# Side-chain edits in a minibinder against the Neorickettsia ribonuclease P protein

Target sequence: MRLRGVKILSGRTFRYYQCNSFGCRSGSILLLISRGTTVEPVVGFIVTKKVGSAVKRNKVRRKLRGLLPFLVSMKKLLNRAYIFIPSPASVFSDFSAMREDVLSCLERAGRSH

Starting binder sequence: MPSPRLSRAERRRLKEALLPRARRAYRAAVAAGDDEDRIESLLMIIRILEGIARQGYEPRSQPILEWLAEIVV

Predicted starting complex, target first:
């Protein structure tokens, strides 16, 4: 999937985002951010079976992807890799709650320089 | 510049518990014909764990291995 200002990763393309990752958990979201820089911001999603059925996993994935235009427009993403890992509780998070969790993680990452 | 290295116990946990568990889940998902997004997620988990095993993680105050252990299925 290609959005303006951000590239979506797949397991096939994910090979350079290693190690020295910064991790932050807020609410139903775990966010891993690479220490290494990328040419452009890149985003990946890890939605495990613990989240639920394929329908529930796809619903959570769509909510997270729906945040990306906002994050790009507000310049919240640096030239790094961001891996979003929702917990099972994310099935019950509305869009606004999920957005706040993601923003909290990004703020903490910005202060960890 | 030396990166923080994993402890011997952490390296053992990755090599003997977390990576085998993730690889088993990946193989099971492929064999079952699970959807592409699930298979891709498991491959990403494996690659993250492999990267940590090779180069460690920072900051060490973050319990990244515990968080990843919770998501490995």
């Amino acid at each position: 999937m290609r959005l303006r200002g951000v590239k979506i990763l797949s397991g096939r393309t994910f090979r350079y985002y290693q190690c020295n990752s910064f991790g932050c958990r807020s609410g139903s979201i775990l966010l891993l951010i690479s220490r290494g820089t990328t040419v452009e911001p890149v985003v990946g999603f890890i939605v495990t079976k613990k989240v639920g059925s394929a329908v529930k996993r796809n619903k959570v994935r769509r909510k997270l992807r729906g945040l990306l235009p906002f994050l790009v427009s507000m310049k919240k993403l640096l030239n790094r890799a961001y891996i979003f890992i929702p917990s099972p509780a994310s099935v019950f998070s509305d869009f606004s709650a999920m957005r706040e969790d993601v923003l909290s993680c990004l703020e903490r990452a910005g202060r960890s320089h | 510049m030396p990166s923080p290295r994993l402890s011997r116990a952490e390296r053992r946990r990755l090599k003997e518990a977390l990576l085998p568990r993730a690889r088993r889940a990946y193989r099971a998902a492929v064999a079952a014909g699970d959807d592409e997004d699930r298979i891709e997620s498991l491959l990403m988990i494996i690659r993250i764990l492999e990267g940590i095993a090779r180069q460690g993680y920072e900051p060490r105050s973050q319990p990244i291995l515990e968080w990843l252990a919770e998501i490995v299925v």

The target is the protein component of ribonuclease P from Neorickettsia. Its site combines a hydrophobic patch, including Phe14, Leu30, Leu32, Ile46 and Ile85, with basic residues such as Arg25, Lys49, Lys50, Arg57 and Arg61. The 73-residue binder meets it with its second and third helices and neighbouring loops.

Each trial makes one edit to the parent sequence, the best design up to that point. All structures and outcomes are computational predictions assessed at the interface, not measurements.

Trial 1. Glu70→Asp shortens an acidic side chain in binder helix 3, where the glutamate forms a salt bridge with target Arg25 and a backbone hydrogen bond to target Lys50. The variant's predicted affinity is similar to the parent's, and the edit is not kept. Asp70 retains the hydrogen bond but loses the salt bridge, which suggests that this ion pair contributes little.

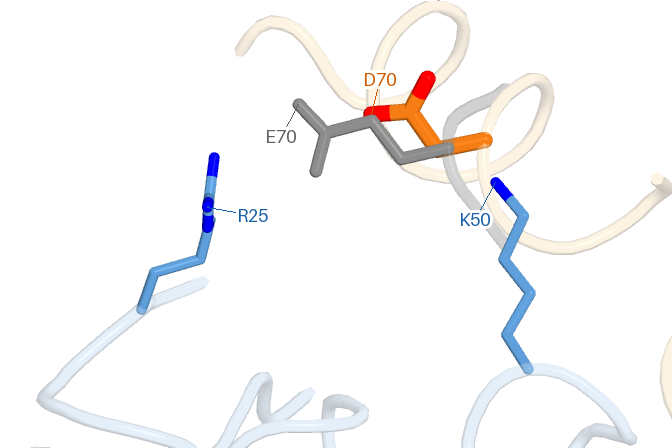
Glu70→Asp with target Arg25 and Lys50, showing the old side chain in gray, the new one in orange and target residues in blue. The close-ups each come from a single predicted structure, whose polar contacts are dashed; the text goes by what most predictions agree on, which may be fewer bonds.

Trial 2. Trp67→Val removes a large ring from binder helix 3 that rests on target Gly23, Cys24, Arg25 and Leu30. Checked in silico, the edit looks neutral, and the parent sequence stands. Val67 reaches only target Leu30, while binder Ile71 gains contact with target Thr48. In this pose, the ring's broader coverage seems dispensable.

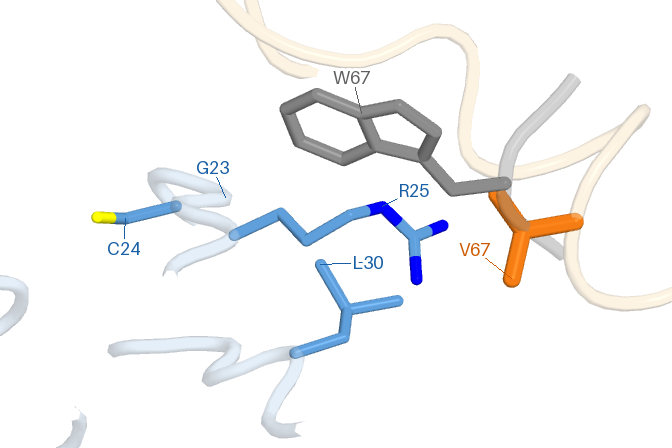
Trp67→Val with target Gly23, Cys24, Arg25 and Leu30.

Trial 3. Glu70→Thr puts a short, neutral residue in place of the glutamate that engages target Arg25 and Lys50. In this model, the edit appears to leave the binder worse at binding, and it is dropped. The variant cannot be placed reliably on the target. Since aspartate is tolerated without the salt bridge, the cost may lie in the lost negative charge or in threonine's poor fit to a helix.

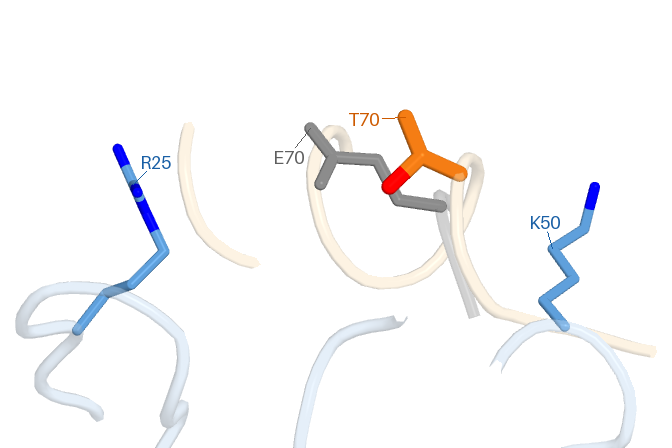
Glu70→Thr with target Arg25 and Lys50.

Trial 4. Asp37→Ser neutralises a residue in binder helix 2 that lies against target Arg61 and forms a salt bridge with it. Predicted affinity is lower than the parent's, so aspartate stays. Ser37 makes no lasting contact, and new packing by binder Trp67 and Ile71 does not compensate. A small hydroxyl is probably a poor substitute for a carboxylate beside this arginine.

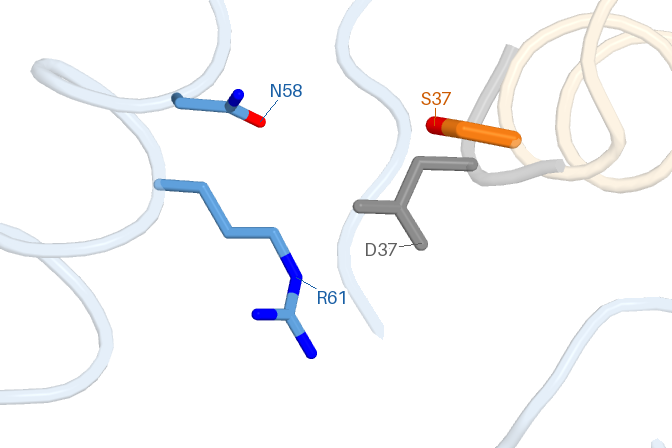
Asp37→Ser with target Asn58 and Arg61.

Trial 5. Leu68→Asp introduces a charge into binder helix 3, at a leucine that only grazes target Leu32 and Ile85. Checked in silico, it looks like a large downgrade and is discarded. No dependable binding arrangement emerges. The leucine may support the binder's own helical packing, and a carboxylate would also be costly to strip of water near these nonpolar residues.

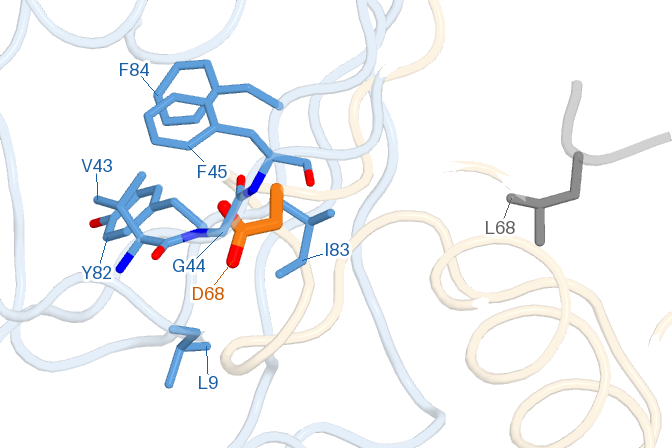
Leu68→Asp, overlaid on the parent's pose, with target Leu9, Val43, Gly44, Phe45, Tyr82, Ile83 and Phe84.

Trial 6. Ile48→Arg places a long, basic side chain in binder helix 2, where isoleucine sits against target Phe14 and Leu32. In this model, the binder appears far worse at binding, and the edit is rejected. Its position on the target becomes uncertain. The likely cause is that a bulky charged group displaces a hydrophobic contact, on a target already rich in positive charge.

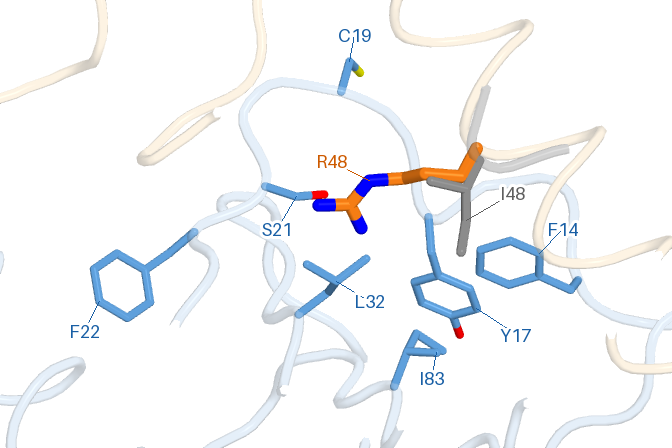
Ile48→Arg, overlaid on the parent's pose, with target Phe14, Leu32, Ile83 and nearby residues.

Trial 7. Asp34→Tyr puts an aromatic ring in the binder loop before helix 2, replacing a salt-bridge partner of target Lys49. The variant has lower predicted affinity than the parent sequence and is set aside. Tyr34 finds no stable partner, and binder Arg38 now lies close to the similarly charged target Arg57. Both the lost attraction and the added repulsion may contribute.

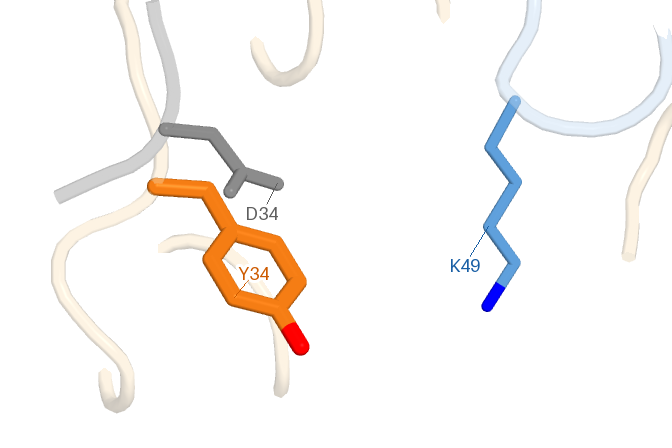
Asp34→Tyr with target Lys49.

Trial 8. Ile45→Phe enlarges a hydrophobic residue in binder helix 2 that contacts target Ile46. Checked in silico, this looks like a downgrade, and isoleucine is retained. Phe45 only brushes target Ile46, although binder Ile48, Ile64 and Ile71 each pick up packing elsewhere. Shape seems to matter more than size here, with the flat ring fitting less well than the branched chain.

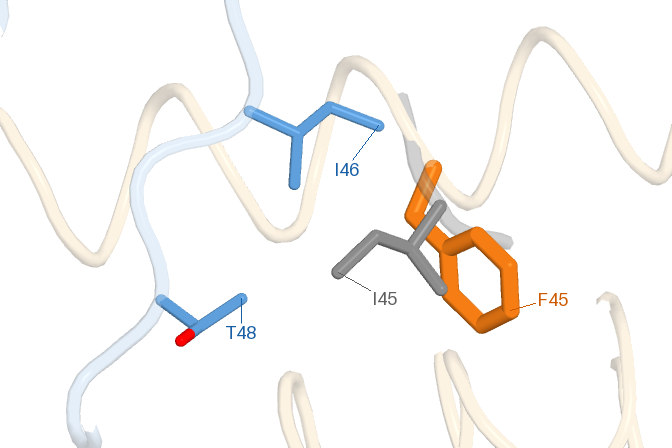
Ile45→Phe with target Ile46 and Thr48.

Trial 9. Arg47→Lys exchanges one basic residue for another in binder helix 2, where arginine leans on target Phe14. In this model, binding appears no better or worse, so the parent sequence is unchanged. Lys47 keeps that contact and hydrogen-bonds to the backbone of target Gly11 and Arg12. Both residues offer a long aliphatic stem and a hydrogen-donating tip, which may make them interchangeable.

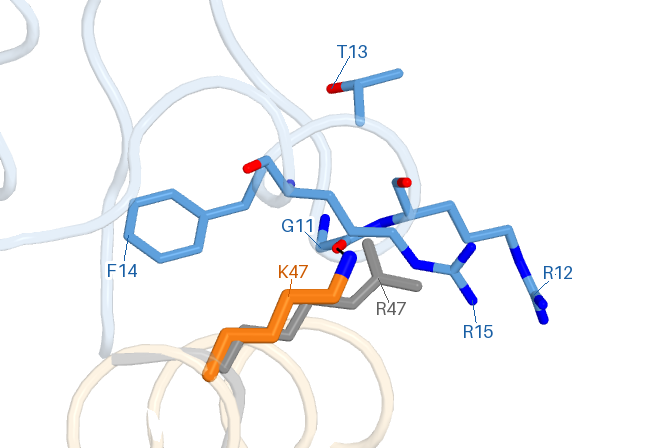
Arg47→Lys with target Gly11, Arg12, Thr13, Phe14 and Arg15.

Trial 10. Pro63→Val alters a position in binder helix 3 that has no consistent contact with the target. Predicted affinity is far higher, and the variant becomes the parent sequence. Val63 settles against target Gly23 and Leu30, and the pose shifts. Binder Met44 gains target Ile83, binder Trp67 trades target Arg25 for Ile46, and binder Ile48 leaves target Leu32. Binder Arg47 also approaches target Arg15. The gain plausibly comes from new hydrophobic packing, perhaps helped by releasing proline's constraint on the backbone.

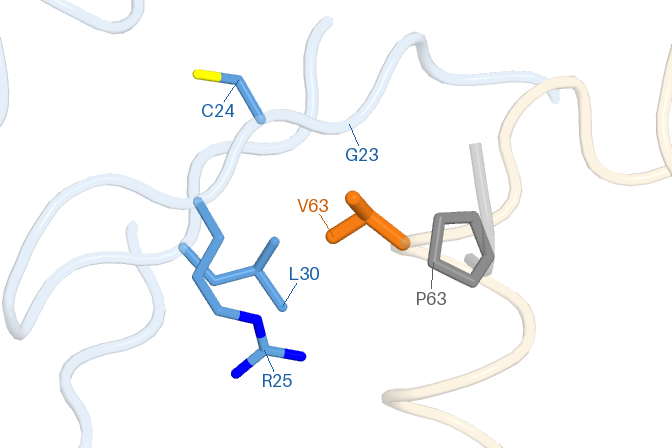
Pro63→Val with target Gly23, Cys24, Arg25 and Leu30.

Trial 11. Arg38→Asp reverses a charge in binder helix 2, where arginine lies against the likewise positive target Lys49. Checked in silico, it looks like an upgrade and is carried forward with Val63. Asp38 forms salt bridges with target Arg57 and Arg61. Binder Asp37 moves its bridge from target Arg61 to Arg65 and gains a backbone hydrogen bond to Arg61. Binder Ser41 adds a hydrogen bond to the backbone of target Phe45, while binder Asp35 loses its bridge to target Arg57. Replacing repulsion with attraction probably explains the net benefit.

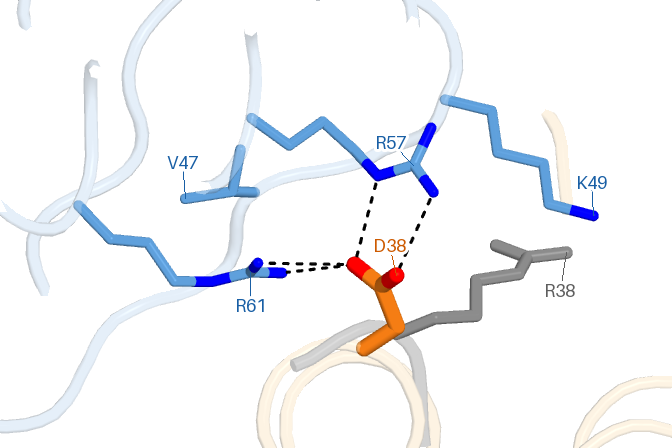
Arg38→Asp with target Val47, Lys49, Arg57 and Arg61.

Trial 12. Arg47→Glu reverses another charge in binder helix 2. This arginine now hydrogen-bonds to the backbone of target Gly11 and lies against target Phe14 and Arg15, close to the latter's positive charge. In this model, the edit appears to leave binding far weaker, and it is not adopted. Glu47 still touches both side chains but lacks the hydrogen bond, and binder Ser41, Met44 and Val63 also lose contacts. Glutamate's side chain cannot donate to a backbone carbonyl, which may outweigh any relief from repulsion.

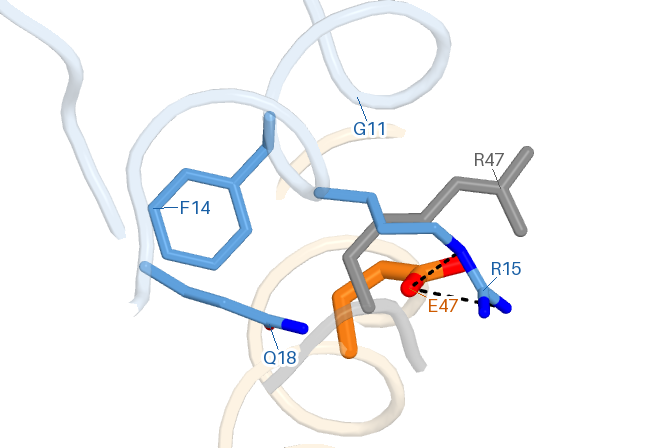
Arg47→Glu with target Gly11, Phe14, Arg15 and Gln18.

Trial 13. Ile71→Val trims a residue in the binder's C-terminal loop, which touches target Ile85 in the starting design but has no steady partner in the current parent. The variant's computed affinity is lower, and isoleucine remains. Val71 has no steady partner either, and binder Arg47 is no longer near the charge of target Arg15. These contacts do not explain the result.

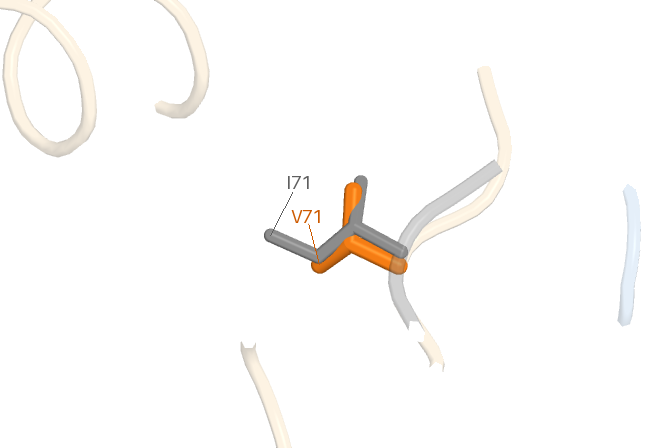
Ile71→Val, with no target residue near enough to be drawn.

Trial 14. Trp67→His puts a smaller, more polar ring in binder helix 3, where tryptophan now covers target Leu30, Ile46 and Ile85. Checked in silico, it looks like a major downgrade and is discarded. His67 keeps target Leu30 and Ile85 but misses Ile46, and binder Val63 loses target Gly23 and Leu30. Valine's neutral result in trial 2 predates the pose shift, so tryptophan may matter more in its new setting, or histidine's polarity may be the problem.

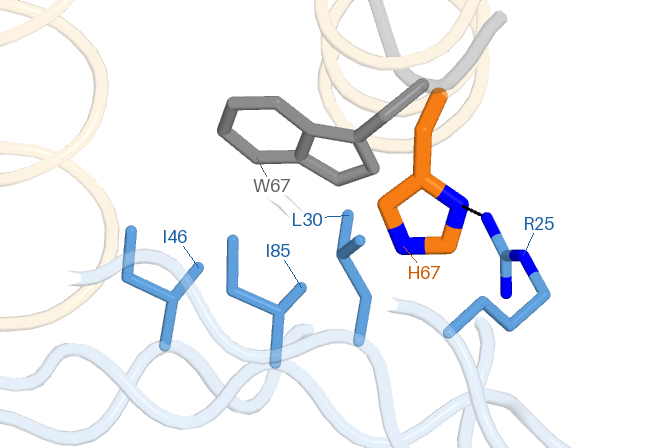
Trp67→His with target Arg25, Leu30, Ile46 and Ile85.

Trial 15. Arg47→Phe substitutes an uncharged ring for the helix 2 arginine that contacts target Gly11, Phe14 and Arg15. In this model, the binder appears far worse at binding, and arginine is kept. Phe47 lies against target Phe14 and Arg15, but the hydrogen bond to Gly11 is gone. The pose shifts, and binder Asp37 and Ser41 lose hydrogen bonds to target Arg61. Together with the lysine and glutamate results, this suggests that position 47 needs a long, basic hydrogen-bond donor.

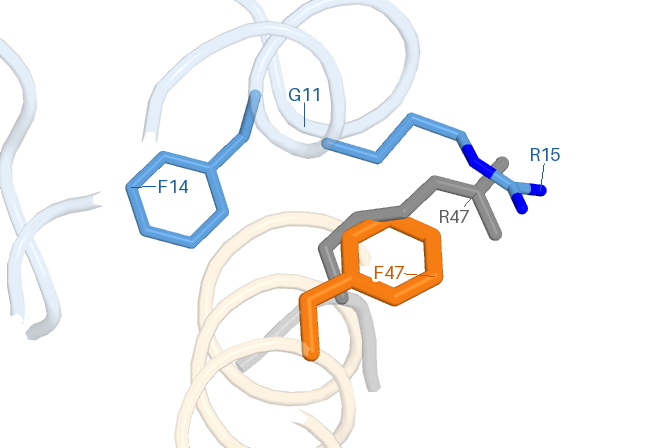
Arg47→Phe with target Gly11, Phe14 and Arg15.

Trial 16. Val72→Leu lengthens a residue in the binder's C-terminal loop that rests on target Lys50. Predicted affinity is lower than the parent's, and the edit is dropped. Leu72 only skims that lysine, and the binder repositions, losing hydrogen bonds to target Arg61 and the contact of its Val63 with target Gly23. The longer side chain may fit the parent's pose poorly, and contacts gained elsewhere apparently do not make up the difference.

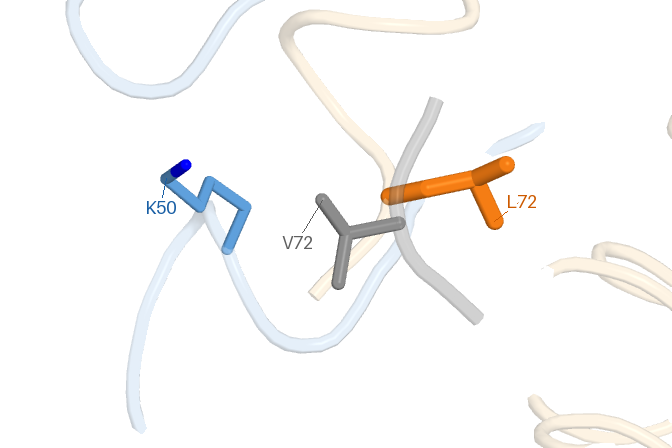
Val72→Leu with target Lys50.

The best design overall carries Pro63→Val and Arg38→Asp. It is predicted to bind far better than the starting design, and its interface is modelled with confidence.

Final binder sequence: MPSPRLSRAERRRLKEALLPRARRAYRAAVAAGDDEDDIESLLMIIRILEGIARQGYEPRSQVILEWLAEIVV

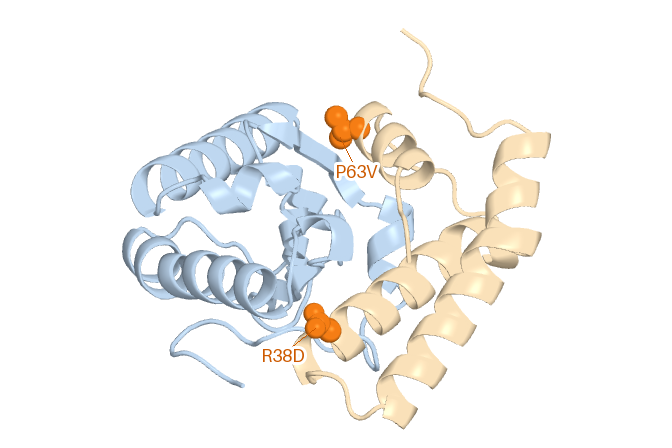
The final complex, with the target in pale blue, the binder in pale orange and the edited side chains, Asp38 and Val63, as orange spheres.

The predictions favor a binder that covers the target's hydrophobic patch with well-fitted nonpolar side chains. Binder Met44, Ile45 and Ile48 meet the surface around target Phe14 and Ile46, while binder Val63, Ile64 and Trp67 extend the coverage across target Gly23, Leu30, Leu32 and Ile85. Acidic residues are favored at binder positions 37 and 38, facing target Arg57, Arg61 and Arg65. Binder position 47 suits a long, basic donor that reaches the backbone of target Gly11, even with target Arg15 nearby, and binder position 70 accepts either acid in the starting pose.

The predictions disfavor charge in place of binder Ile48 or Leu68, phenylalanine at 45, glutamate or phenylalanine at 47, and histidine at 67. They also disfavor the neutral replacements tried for the binder's acids at 34, 37 and 70. Binder Ile71 and Val72 are best retained, since even conservative edits there lower predicted affinity.